# Substitutions in an antibody Fv against a DUF1488 domain-containing protein

The target is a DUF1488 domain-containing protein from an Alphaproteobacteria bacterium.

Target sequence: MPLTGTGGIGLPNDRRRAIGFWMTNKTRPIEPVRVFVTYEALWQLDPTHPQDVPAAIGIFDANRTKIEAAASKKFDAEGHDEGTYDGRSILIVRSQDIP

Starting Fv, numbered sequentially along each chain: VH: EVQLVESGGGLVQPGGSLRLSCAASGFTISSYWIHWVRQAPGKGLEWVARIDTPEGDIRYADSVKGRFTISADTSKNTAYLQMNSLRAEDTAVYYCARGIDDFRDLGNFFAYWGQGTLVTVSS VL: DIQMTQSPSSLSASVGDRVTITCRASQDIRIDKKNVLAWYQQKPGKAPKLLIYWADTLQSGVPSRFSGSGSGTDFTLTISSLQPEDFATYYCQQGYYGPLTFGQGTKVEIK

Computed backbone of the complex, before any changes:
């Protein structure tokens, strides 16, 4: 089942070097998944390849729909990654996952 | 009922050390960001540090980096602030604080505060 | 660090007055189009109390005479009809990225 966006805020997580946000798996029961899009993946979307976290925040805001589509496609093909966040499944979105 | 209780404040000489505790009840600290915020006598609020216990994501104010260490012991449901190389300007009431109940995404908005513990750094 | 500047530093007003306090951030404090700004009230000898988060969202249990507005760098706290219990110091606080910072505070005194 594809993931769908929740509209929840994307927050930087420096330990994971990623912006985290929620998506939902519309199974029965409905299950939230914490998606982490890496800073590296975000910086690669900008032709200047910035390396600061404020830039990653702005790039996420500008590209959220594309990032959510990539997350949904990855989840549908591969399922969730190992590990948890707040007791929930996670999915890591890297540069290679975003067309 | 959500409660935060600070302890460990007192009088200490410059260059000394002190460890503050923030005992939590009514919630599990591993599910929330815990912050320390201080207020010098007659002055405004100054954020000091934050910990996200399960993620290990820790942030400090520049004024305390390298001198203060925030930590937590989830088995005791308690956060700590280890303060080393104390200076006169560290004299303040120290509060621990937590974000809003239902959302970790609201972790930087301090809905719950302890009563504060006074730290006085004086010769 | 993001500097938060409040104006005025203090004011005197009468019960029933409309009071406004401004807060300016040294840079845009939006994440995902949301303003990461809170307002707090603090009475002498007490811990601060959260009034407003997301710049304009009223915290549960806070009287509706309190409201917040603004976006990006410029924000306002409004008390529509000042009550005797509103005598306090008010702080804005940003939670964007990096160290969190508070404004210097605004002391509201009742004439």
């Amino acid at each position: 089942m594809p993931l769908t966006g929740t509209g929840g805020i994307g927050l930087p997580n420096d330990r994971r070097r990623a912006i985290g946000f929620w998506m939902t798996n519309k199974t029965r029961p409905i299950e939230p998944v914490r998606v982490f899009v890496t800073y590296e993946a975000l910086w690669q979307l900008d032709p200047t390849h910035p390396q600061d976290v404020p830039a990653a925040i702005g790039i996420f805001d500008a590209n959220r729909t594309k990032i959510e589509a990539a997350a949904s496609k990855k989840f549908d093909a591969e399922g969730h990654d190992e590990g948890t966040y707040d007791g929930r499944s996670i999915l890591i979105v890297r540069s290679q996952d975003i067309p | 009922e959500v409660q935060l209780v600070e302890s460990g404040g007192g009088l200490v000489q410059p260059g000394g050390s002190l460890r503050l505790s923030c005992a939590a009840s009514g919630f599990t600290i591993s599910s929330y960001w815990i912050h320390w915020v201080r207020q010098a006598p007659g002055k405004g609020l100054e954020w000091v540090a934050r910990i996200d216990t399960p993620e290990g994501d820790i942030r400090y104010a520049d004024s305390v980096k390298g001198r203060f260490t925030i930590s937590a012991d989830t088995s005791k449901n308690t956060a700590y602030l280890q303060m080393n190389s104390l200076r006169a300007e560290d004299t303040a009431v120290y509060y621990c604080a937590r974000g809003i109940d239902d959302f970790r995404d609201l972790g930087n908005f301090f809905a719950y505060w302890g009563q504060g513990t006074l730290v006085t750094v004086s010769s | 660090d993001i500097q938060m500047t409040q104006s005025p530093s203090s004011l005197s007003a009468s019960v029933g007055d409309r009071v406004t306090i401004t807060c300016r951030a040294s840079q845009d404090i939006r994440i995902d189009k949301k303003n990461v700004l809170a307002w707090y009230q603090q009475k002498p000898g007490k811990a601060p109390k959260l009034l407003i988060y997301w710049a304009d969202t009223l915290q549960s249990g806070v009287p509706s005479r309190f409201s917040g507005s603004g976006s990006g760098t410029d924000f306002t706290l409004t008390i529509s009809s000042l009550q005797p219990e509103d005598f306090a110091t008010y702080y804005c606080q940003q939670g964007y990225y990096g160290p969190l910072t508070f404004g210097q505070g605004t002391k509201v005194e009742i004439k």

Every structure and effect described here is computed rather than measured.

1. The first variant combines heavy-chain Ser31Val (CDR-H1) with light-chain Arg30Glu (CDR-L1). The serine grazes target Asp86, and the arginine grazes target Ile57. Grafting both onto the parent sequence, meaning the best design so far, is predicted to loosen its grip. No reliable binding arrangement emerges, and such faint original contacts do not explain why. The parent is kept.

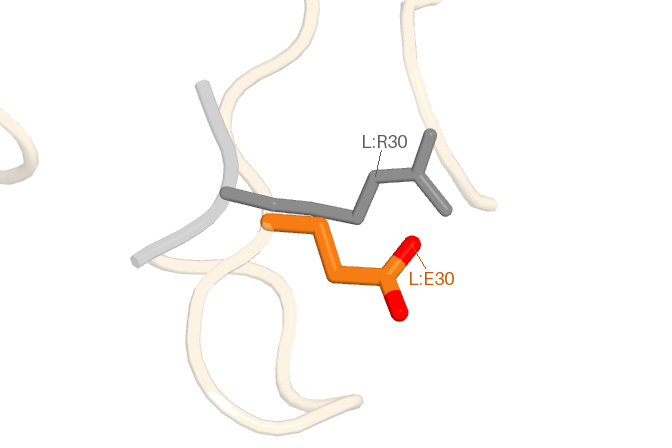
Light-chain Arg30Glu is overlaid on the parent's pose, with the old side chain gray and the new one orange; target residues, blue in the close-ups, are too distant to appear. Throughout, dashed lines are the polar contacts of just the one model drawn; some don't hold up in repeat predictions, and the text doesn't count them.

2. Heavy-chain Phe103Glu and Phe110Leu (CDR-H3) accompany light-chain Tyr96Leu (CDR-L3). Neither phenylalanine has a steady target contact, while the tyrosine rests against target Ile57. Taken as a whole, this variant is predicted to bind less tightly than the parent, and it is dropped. It cannot be placed on the target with confidence. Removing three aromatic rings could disturb both packing and loop shape, but their effects cannot be separated.

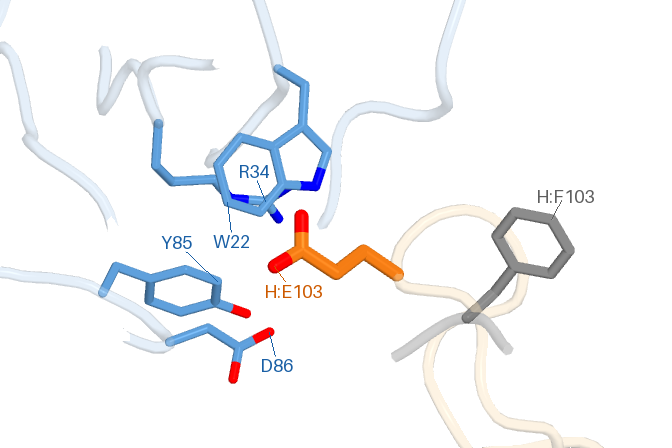
Heavy-chain Phe103Glu is overlaid on the parent's pose near target Trp22, Arg34, Tyr85 and Asp86.

3. Heavy-chain Pro54Gly and Glu55Asp (CDR-H2) are joined by light-chain Asp32Asn (CDR-L1). The proline makes no lasting contact. The glutamate forms a backbone hydrogen bond with target Arg15, a salt bridge with Arg16 and a contact with Tyr85. The aspartate pairs with target Arg64 but lies near the like charge of Asp61. The combination is likely a large improvement in predicted binding, and it becomes the parent.

Heavy-chain Asp55 keeps the glutamate's contacts, adding a hydrogen bond to target Asn13 and a salt bridge to Arg15. Light-chain Asn32 meets target Ile9 and hydrogen-bonds to Arg64 and the Gly10 backbone. Heavy-chain Ser31, Asp52 and Asp57 also gain contacts, with target Asp86, Tyr85 and Asn13 respectively. The shorter acid may fit better, and the neutral amide may relieve repulsion, though neither is tested alone.

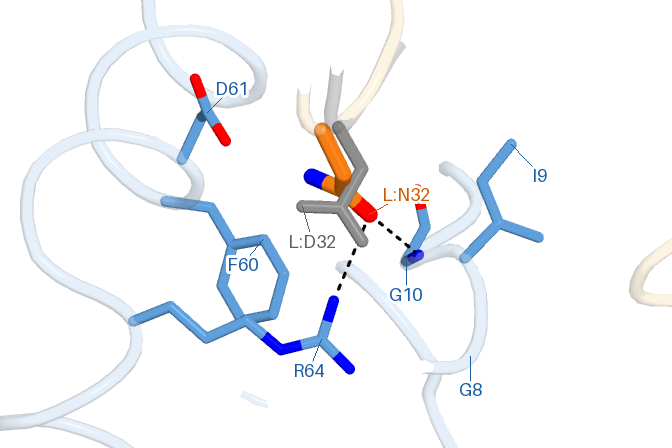
Light-chain Asp32Asn is shown with target Ile9, Gly10, Phe60, Asp61 and Arg64.

4. Light-chain Tyr96Ile replaces the ring that lies against target Ile57. With this substitution, the Fv is predicted to bind much more loosely, so the tyrosine stays. The variant has no dependable pose. Isoleucine is hydrophobic, but its short, branched side chain probably cannot supply the reach and flat surface of an aromatic ring.

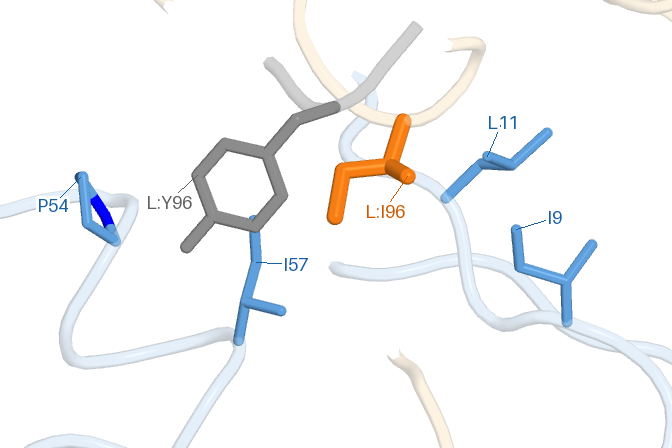
Light-chain Tyr96Ile is shown with target Ile9, Leu11, Pro54 and Ile57.

5. Heavy-chain Asp102Tyr and Arg104Gln both alter CDR-H3. The aspartate only brushes target Asp86, whereas the arginine forms a salt bridge with it and hydrogen-bonds to Tyr85. The computed effect on binding is detrimental, and the parent stands. Heavy-chain Tyr102 engages target Trp22 and Asp86, but Gln104 merely skims Gly8 and Ile9, and heavy-chain Phe103 loses its backbone hydrogen bond to target Trp22. The new contacts apparently fail to repay the lost charge pair and the rearrangement of the loop.

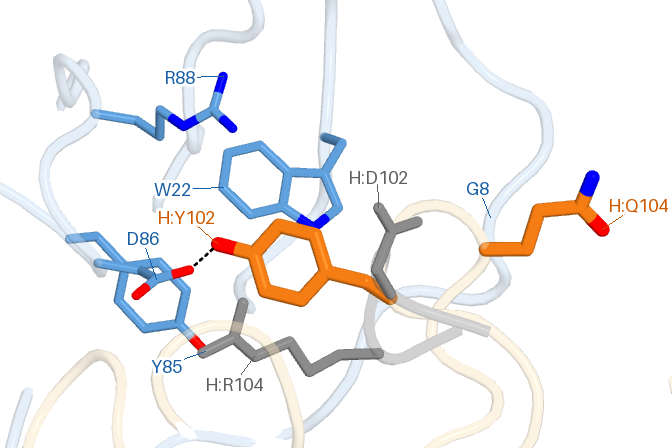
Heavy-chain Asp102Tyr and Arg104Gln are shown near target Trp22, Tyr85 and Asp86, with the parent overlaid on the variant's pose.

6. Light-chain Tyr96Phe removes only the hydroxyl from the residue beside target Ile57. The modelled outcome is a binder likely looser than the parent, and the tyrosine is retained. Phenylalanine still meets target Ile57 and costs less than isoleucine does, which suggests that the ring matters. The contacts do not reveal what the hydroxyl adds.

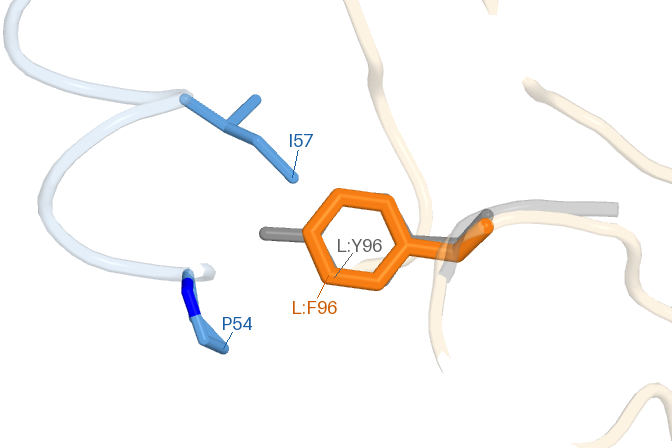
Light-chain Tyr96Phe is shown with target Pro54 and Ile57.

7. Heavy-chain Asp57Asn and Arg59Pro change CDR-H2. The aspartate lies against target Asn13 and Arg15 and hydrogen-bonds to the backbone of Asp14 and Arg15. The arginine hydrogen-bonds to the target Pro12 backbone and pairs with Asp14. Grafting these onto the parent is expected to loosen its grip greatly, so neither is kept. No convincing complex is predicted. Proline cannot make the salt bridge and may distort the backbone, while asparagine is a weaker hydrogen-bond acceptor than aspartate; either could be responsible.

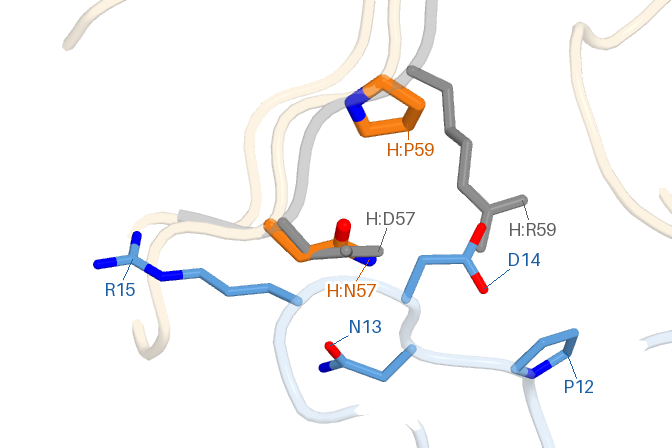
Heavy-chain Asp57Asn and Arg59Pro are shown with target Pro12, Asn13, Asp14 and Arg15.

8. Heavy-chain Arg104Ala truncates the side chain that engages target Tyr85 and Asp86. Taken alone, this substitution is predicted to make binding far weaker than the parent's, and it is discarded. The Fv no longer finds a well-defined position. Alanine offers no charge, no side-chain hydrogen bond and little surface, so the arginine appears to be an anchor.

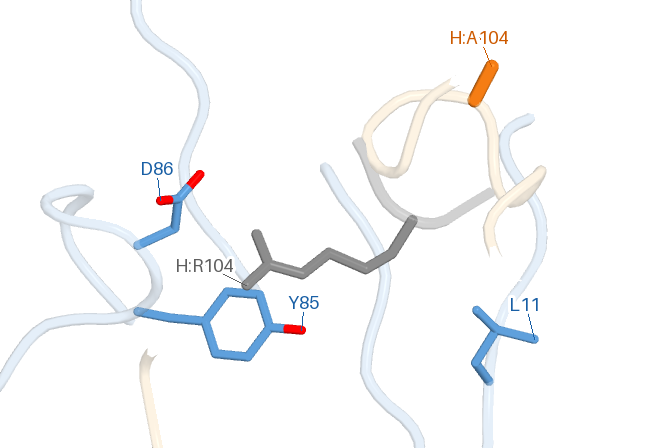
Heavy-chain Arg104Ala is overlaid on the parent's pose near target Leu11, Tyr85 and Asp86.

9. Heavy-chain Ser30Thr (CDR-H1) and Gly56Asn (CDR-H2) enlarge residues in marginal contact with target Asp86 and Arg15, respectively. The pair is likely a major setback for predicted binding and is not adopted. Both new residues remain peripheral, but heavy-chain Asp57 loses its packing with target Arg15 and its bond to the Asp14 backbone. Heavy-chain Phe103 also loses its bond to target Trp22. The harm seems indirect, perhaps because glycine permits a CDR-H2 shape that asparagine disfavors.

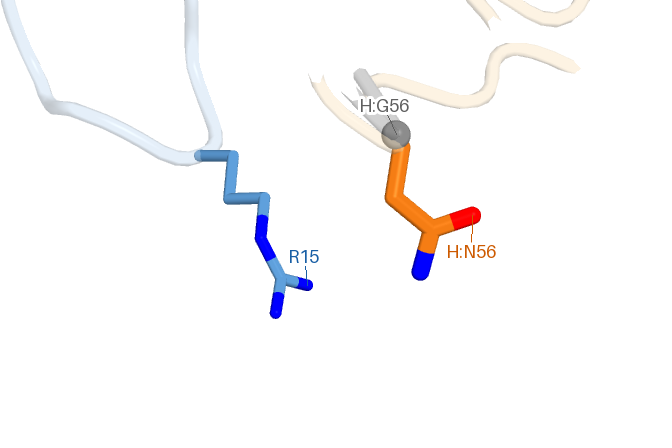
Heavy-chain Gly56Asn is shown with target Arg15.

10. Heavy-chain Ser31Lys is paired with light-chain Val36Tyr (CDR-L1). The serine hydrogen-bonds to target Asp86, and the valine just reaches target Ile9. This Fv is predicted to bind far more loosely, leaving the parent in place. Its position on the target is unresolved. Either longer side chain could crowd its surroundings, and this variant alone cannot distinguish them.

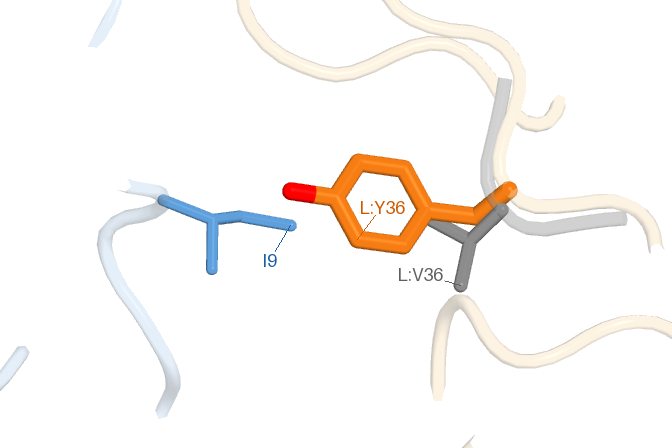
Light-chain Val36Tyr is overlaid on the parent's pose near target Ile9.

11. Heavy-chain Ser31Lys is now paired with light-chain Val36Leu, replacing the same serine at target Asp86 and the same valine near Ile9. The computed effect on binding is favorable, and both substitutions enter the parent. Heavy-chain Lys31 forms a salt bridge with target Asp86, despite the nearby positive charge of Arg88, and light-chain Leu36 settles against target Ile9. Only light-chain position 36 differs from variant 10, which implicates the tyrosine there, probably through its bulk. How the present gain divides between lysine and leucine is unknown.

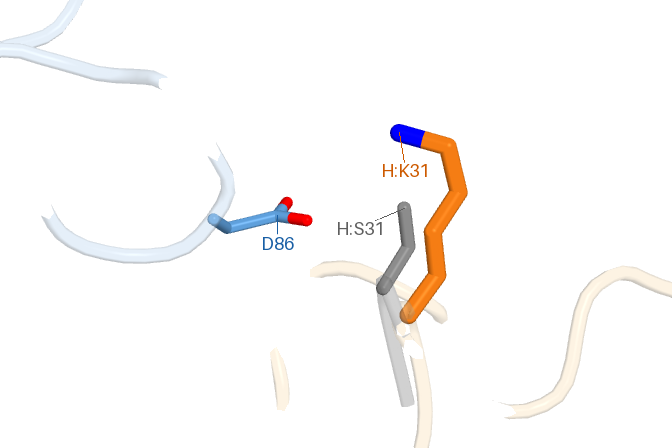
Heavy-chain Ser31Lys is shown with target Asp86.

12. Heavy-chain Asp57Asn and Asp105Phe (CDR-H3) accompany light-chain Tyr96Val. The original residues contact target Asn13 through Arg15, Ile9 and Ile57, respectively. The modelled binder is likely much looser than the parent, and all three substitutions are set aside. No trustworthy pose is obtained. Losing the light-chain ring could suffice, judging from variant 4, so little can be concluded about the two heavy-chain substitutions.

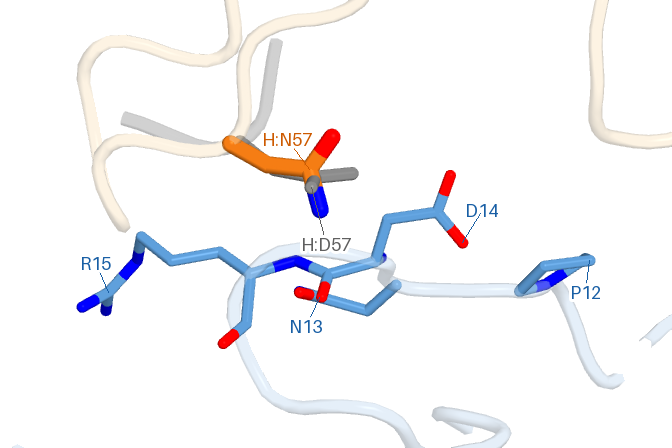
Heavy-chain Asp57Asn is overlaid on the parent's pose near target Pro12, Asn13, Asp14 and Arg15.

13. Heavy-chain Arg104Pro replaces the arginine that lies against target Asp86 and pairs with its charge. Grafting proline onto the parent is predicted to weaken its grip sharply, so the arginine remains. The proline meets target Trp22 and Tyr85, but the salt bridge disappears. So do the heavy-chain Phe103 bond to target Trp22 and the light-chain Leu36 and Tyr96 contacts with target Ile9 and Ile57. As with glutamine and alanine, the missing charge is a plausible cause, here perhaps compounded by a constrained backbone.

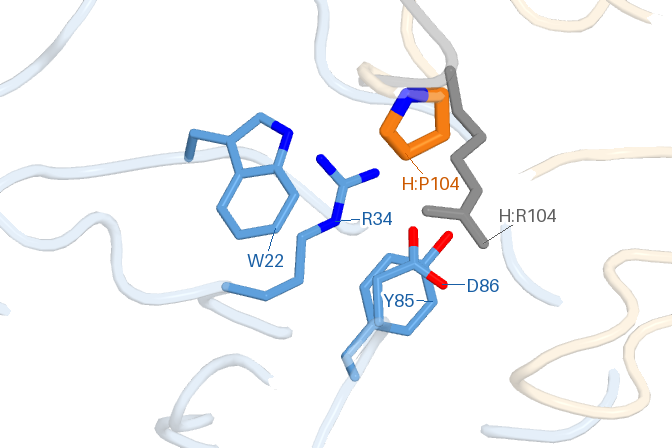
Heavy-chain Arg104Pro is shown with target Trp22, Arg34, Tyr85 and Asp86.

14. Heavy-chain Trp33Phe (CDR-H1) shrinks the aromatic side chain resting on target Leu11. Taken alone, this variant is predicted to bind more tightly than the parent, and it is carried forward. Phenylalanine preserves the contact. Heavy-chain Arg59 regains a hydrogen bond to the target Pro12 backbone, lost in variant 11, while heavy-chain Arg104 gives up some packing with target Asp86. The smaller ring may let neighboring residues seat more comfortably.

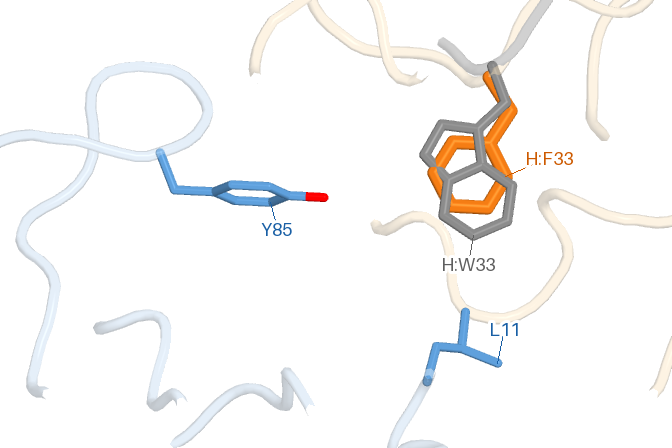
Heavy-chain Trp33Phe is shown with target Leu11 and Tyr85.

15. Heavy-chain Phe103Leu is combined with light-chain Leu36Met. The phenylalanine lies against target Trp22 and makes a backbone hydrogen bond with it, while the leucine contacts target Ile9. The pair is likely an improvement in predicted binding, and it joins the parent. Heavy-chain Leu103 keeps both interactions, but light-chain Met36 has no persistent target contact. Heavy-chain Asp105 gains a hydrogen bond to the target Ile9 backbone, and light-chain Tyr96 reaches target Pro54. The benefit may come from these adjustments, without either substitution earning sole credit.

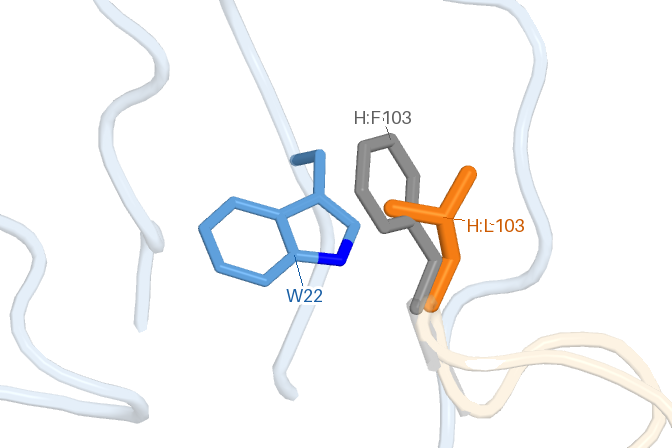
Heavy-chain Phe103Leu is shown with target Trp22.

16. Heavy-chain Asp55Leu and Asp57Ser remove two acids from CDR-H2. Between them, these hydrogen-bond along target Asn13 through Arg15, and the first forms salt bridges with Arg15 and Arg16. The resulting Fv is expected to bind much more loosely and is not retained. The prediction settles on no clear arrangement. Leucine and serine presumably leave the two target arginines without their charge partner and break up the hydrogen-bond network.

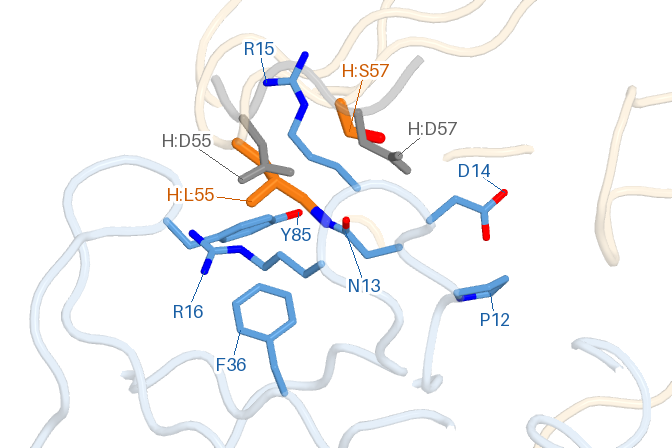
Heavy-chain Asp55Leu and Asp57Ser are shown with target Asn13, Asp14, Arg15, Arg16 and Tyr85.

17. Heavy-chain Arg59Lys and Leu103Ile are both conservative. The arginine pairs with target Asp14 and bonds to the Pro12 backbone, while the leucine holds target Trp22 through packing and a backbone hydrogen bond. The computed effect on binding is about neutral, and the parent is unchanged. Lysine keeps the salt bridge and isoleucine keeps the backbone bond. The other two contacts are lost, which suggests that they are secondary.

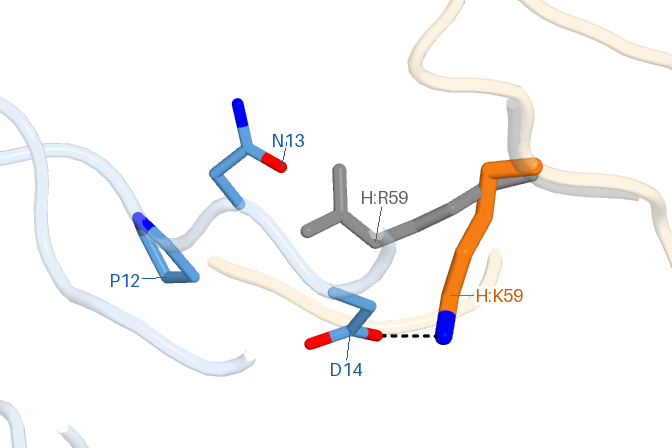
Heavy-chain Arg59Lys is shown with target Pro12, Asn13 and Asp14.

The best design overall is variant 15, predicted to bind far better than the starting Fv and with a confidently modelled interface. It carries heavy-chain Ser31Lys, Trp33Phe, Pro54Gly, Glu55Asp and Phe103Leu, and light-chain Asp32Asn and Val36Met.

Final sequence: VH: EVQLVESGGGLVQPGGSLRLSCAASGFTISKYFIHWVRQAPGKGLEWVARIDTGDGDIRYADSVKGRFTISADTSKNTAYLQMNSLRAEDTAVYYCARGIDDLRDLGNFFAYWGQGTLVTVSS VL: DIQMTQSPSSLSASVGDRVTITCRASQDIRINKKNMLAWYQQKPGKAPKLLIYWADTLQSGVPSRFSGSGSGTDFTLTISSLQPEDFATYYCQQGYYGPLTFGQGTKVEIK

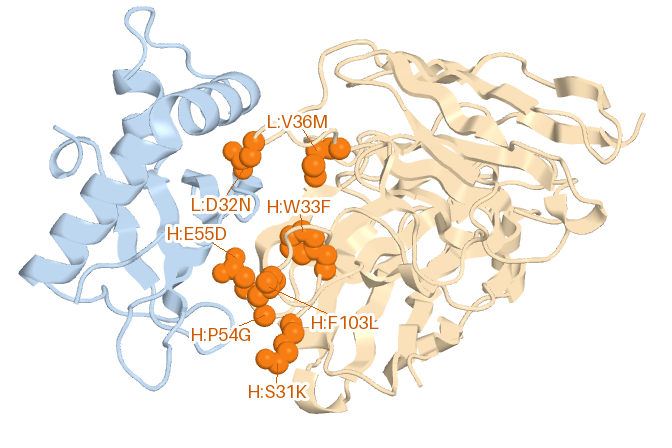
The final complex shows the target in pale blue, the Fv in pale orange and the side chains that differ from the start as orange spheres.

The predictions favor a binder that matches the charges on two target loops. Target Asn13 through Arg16 suit aspartates at heavy-chain positions 55 and 57, with arginine or lysine at 59 for Asp14. Target Tyr85 and Asp86 suit heavy-chain Arg104, supported by a hydrogen bond from heavy-chain Asp52 to the tyrosine. Near target Asp61 and Arg64, the favored design has a neutral hydrogen-bonding residue, light-chain Asn32.

Around these polar contacts, the predictions favor hydrophobic side chains of the appropriate size: heavy-chain Phe33 on target Leu11, and heavy-chain Leu103 on target Trp22 with its backbone bond intact. Light-chain Tyr96 and Tyr97 cover the target helix around Pro54, while light-chain Ile31 and Trp54 and heavy-chain Asp105 surround target Ile9. The clearest things to avoid are replacing heavy-chain Arg104 or light-chain Tyr96 and placing tyrosine at light-chain position 36. Removing the CDR-H2 acids or enlarging heavy-chain Gly56 also looks unfavorable, although that evidence comes only from combined substitutions.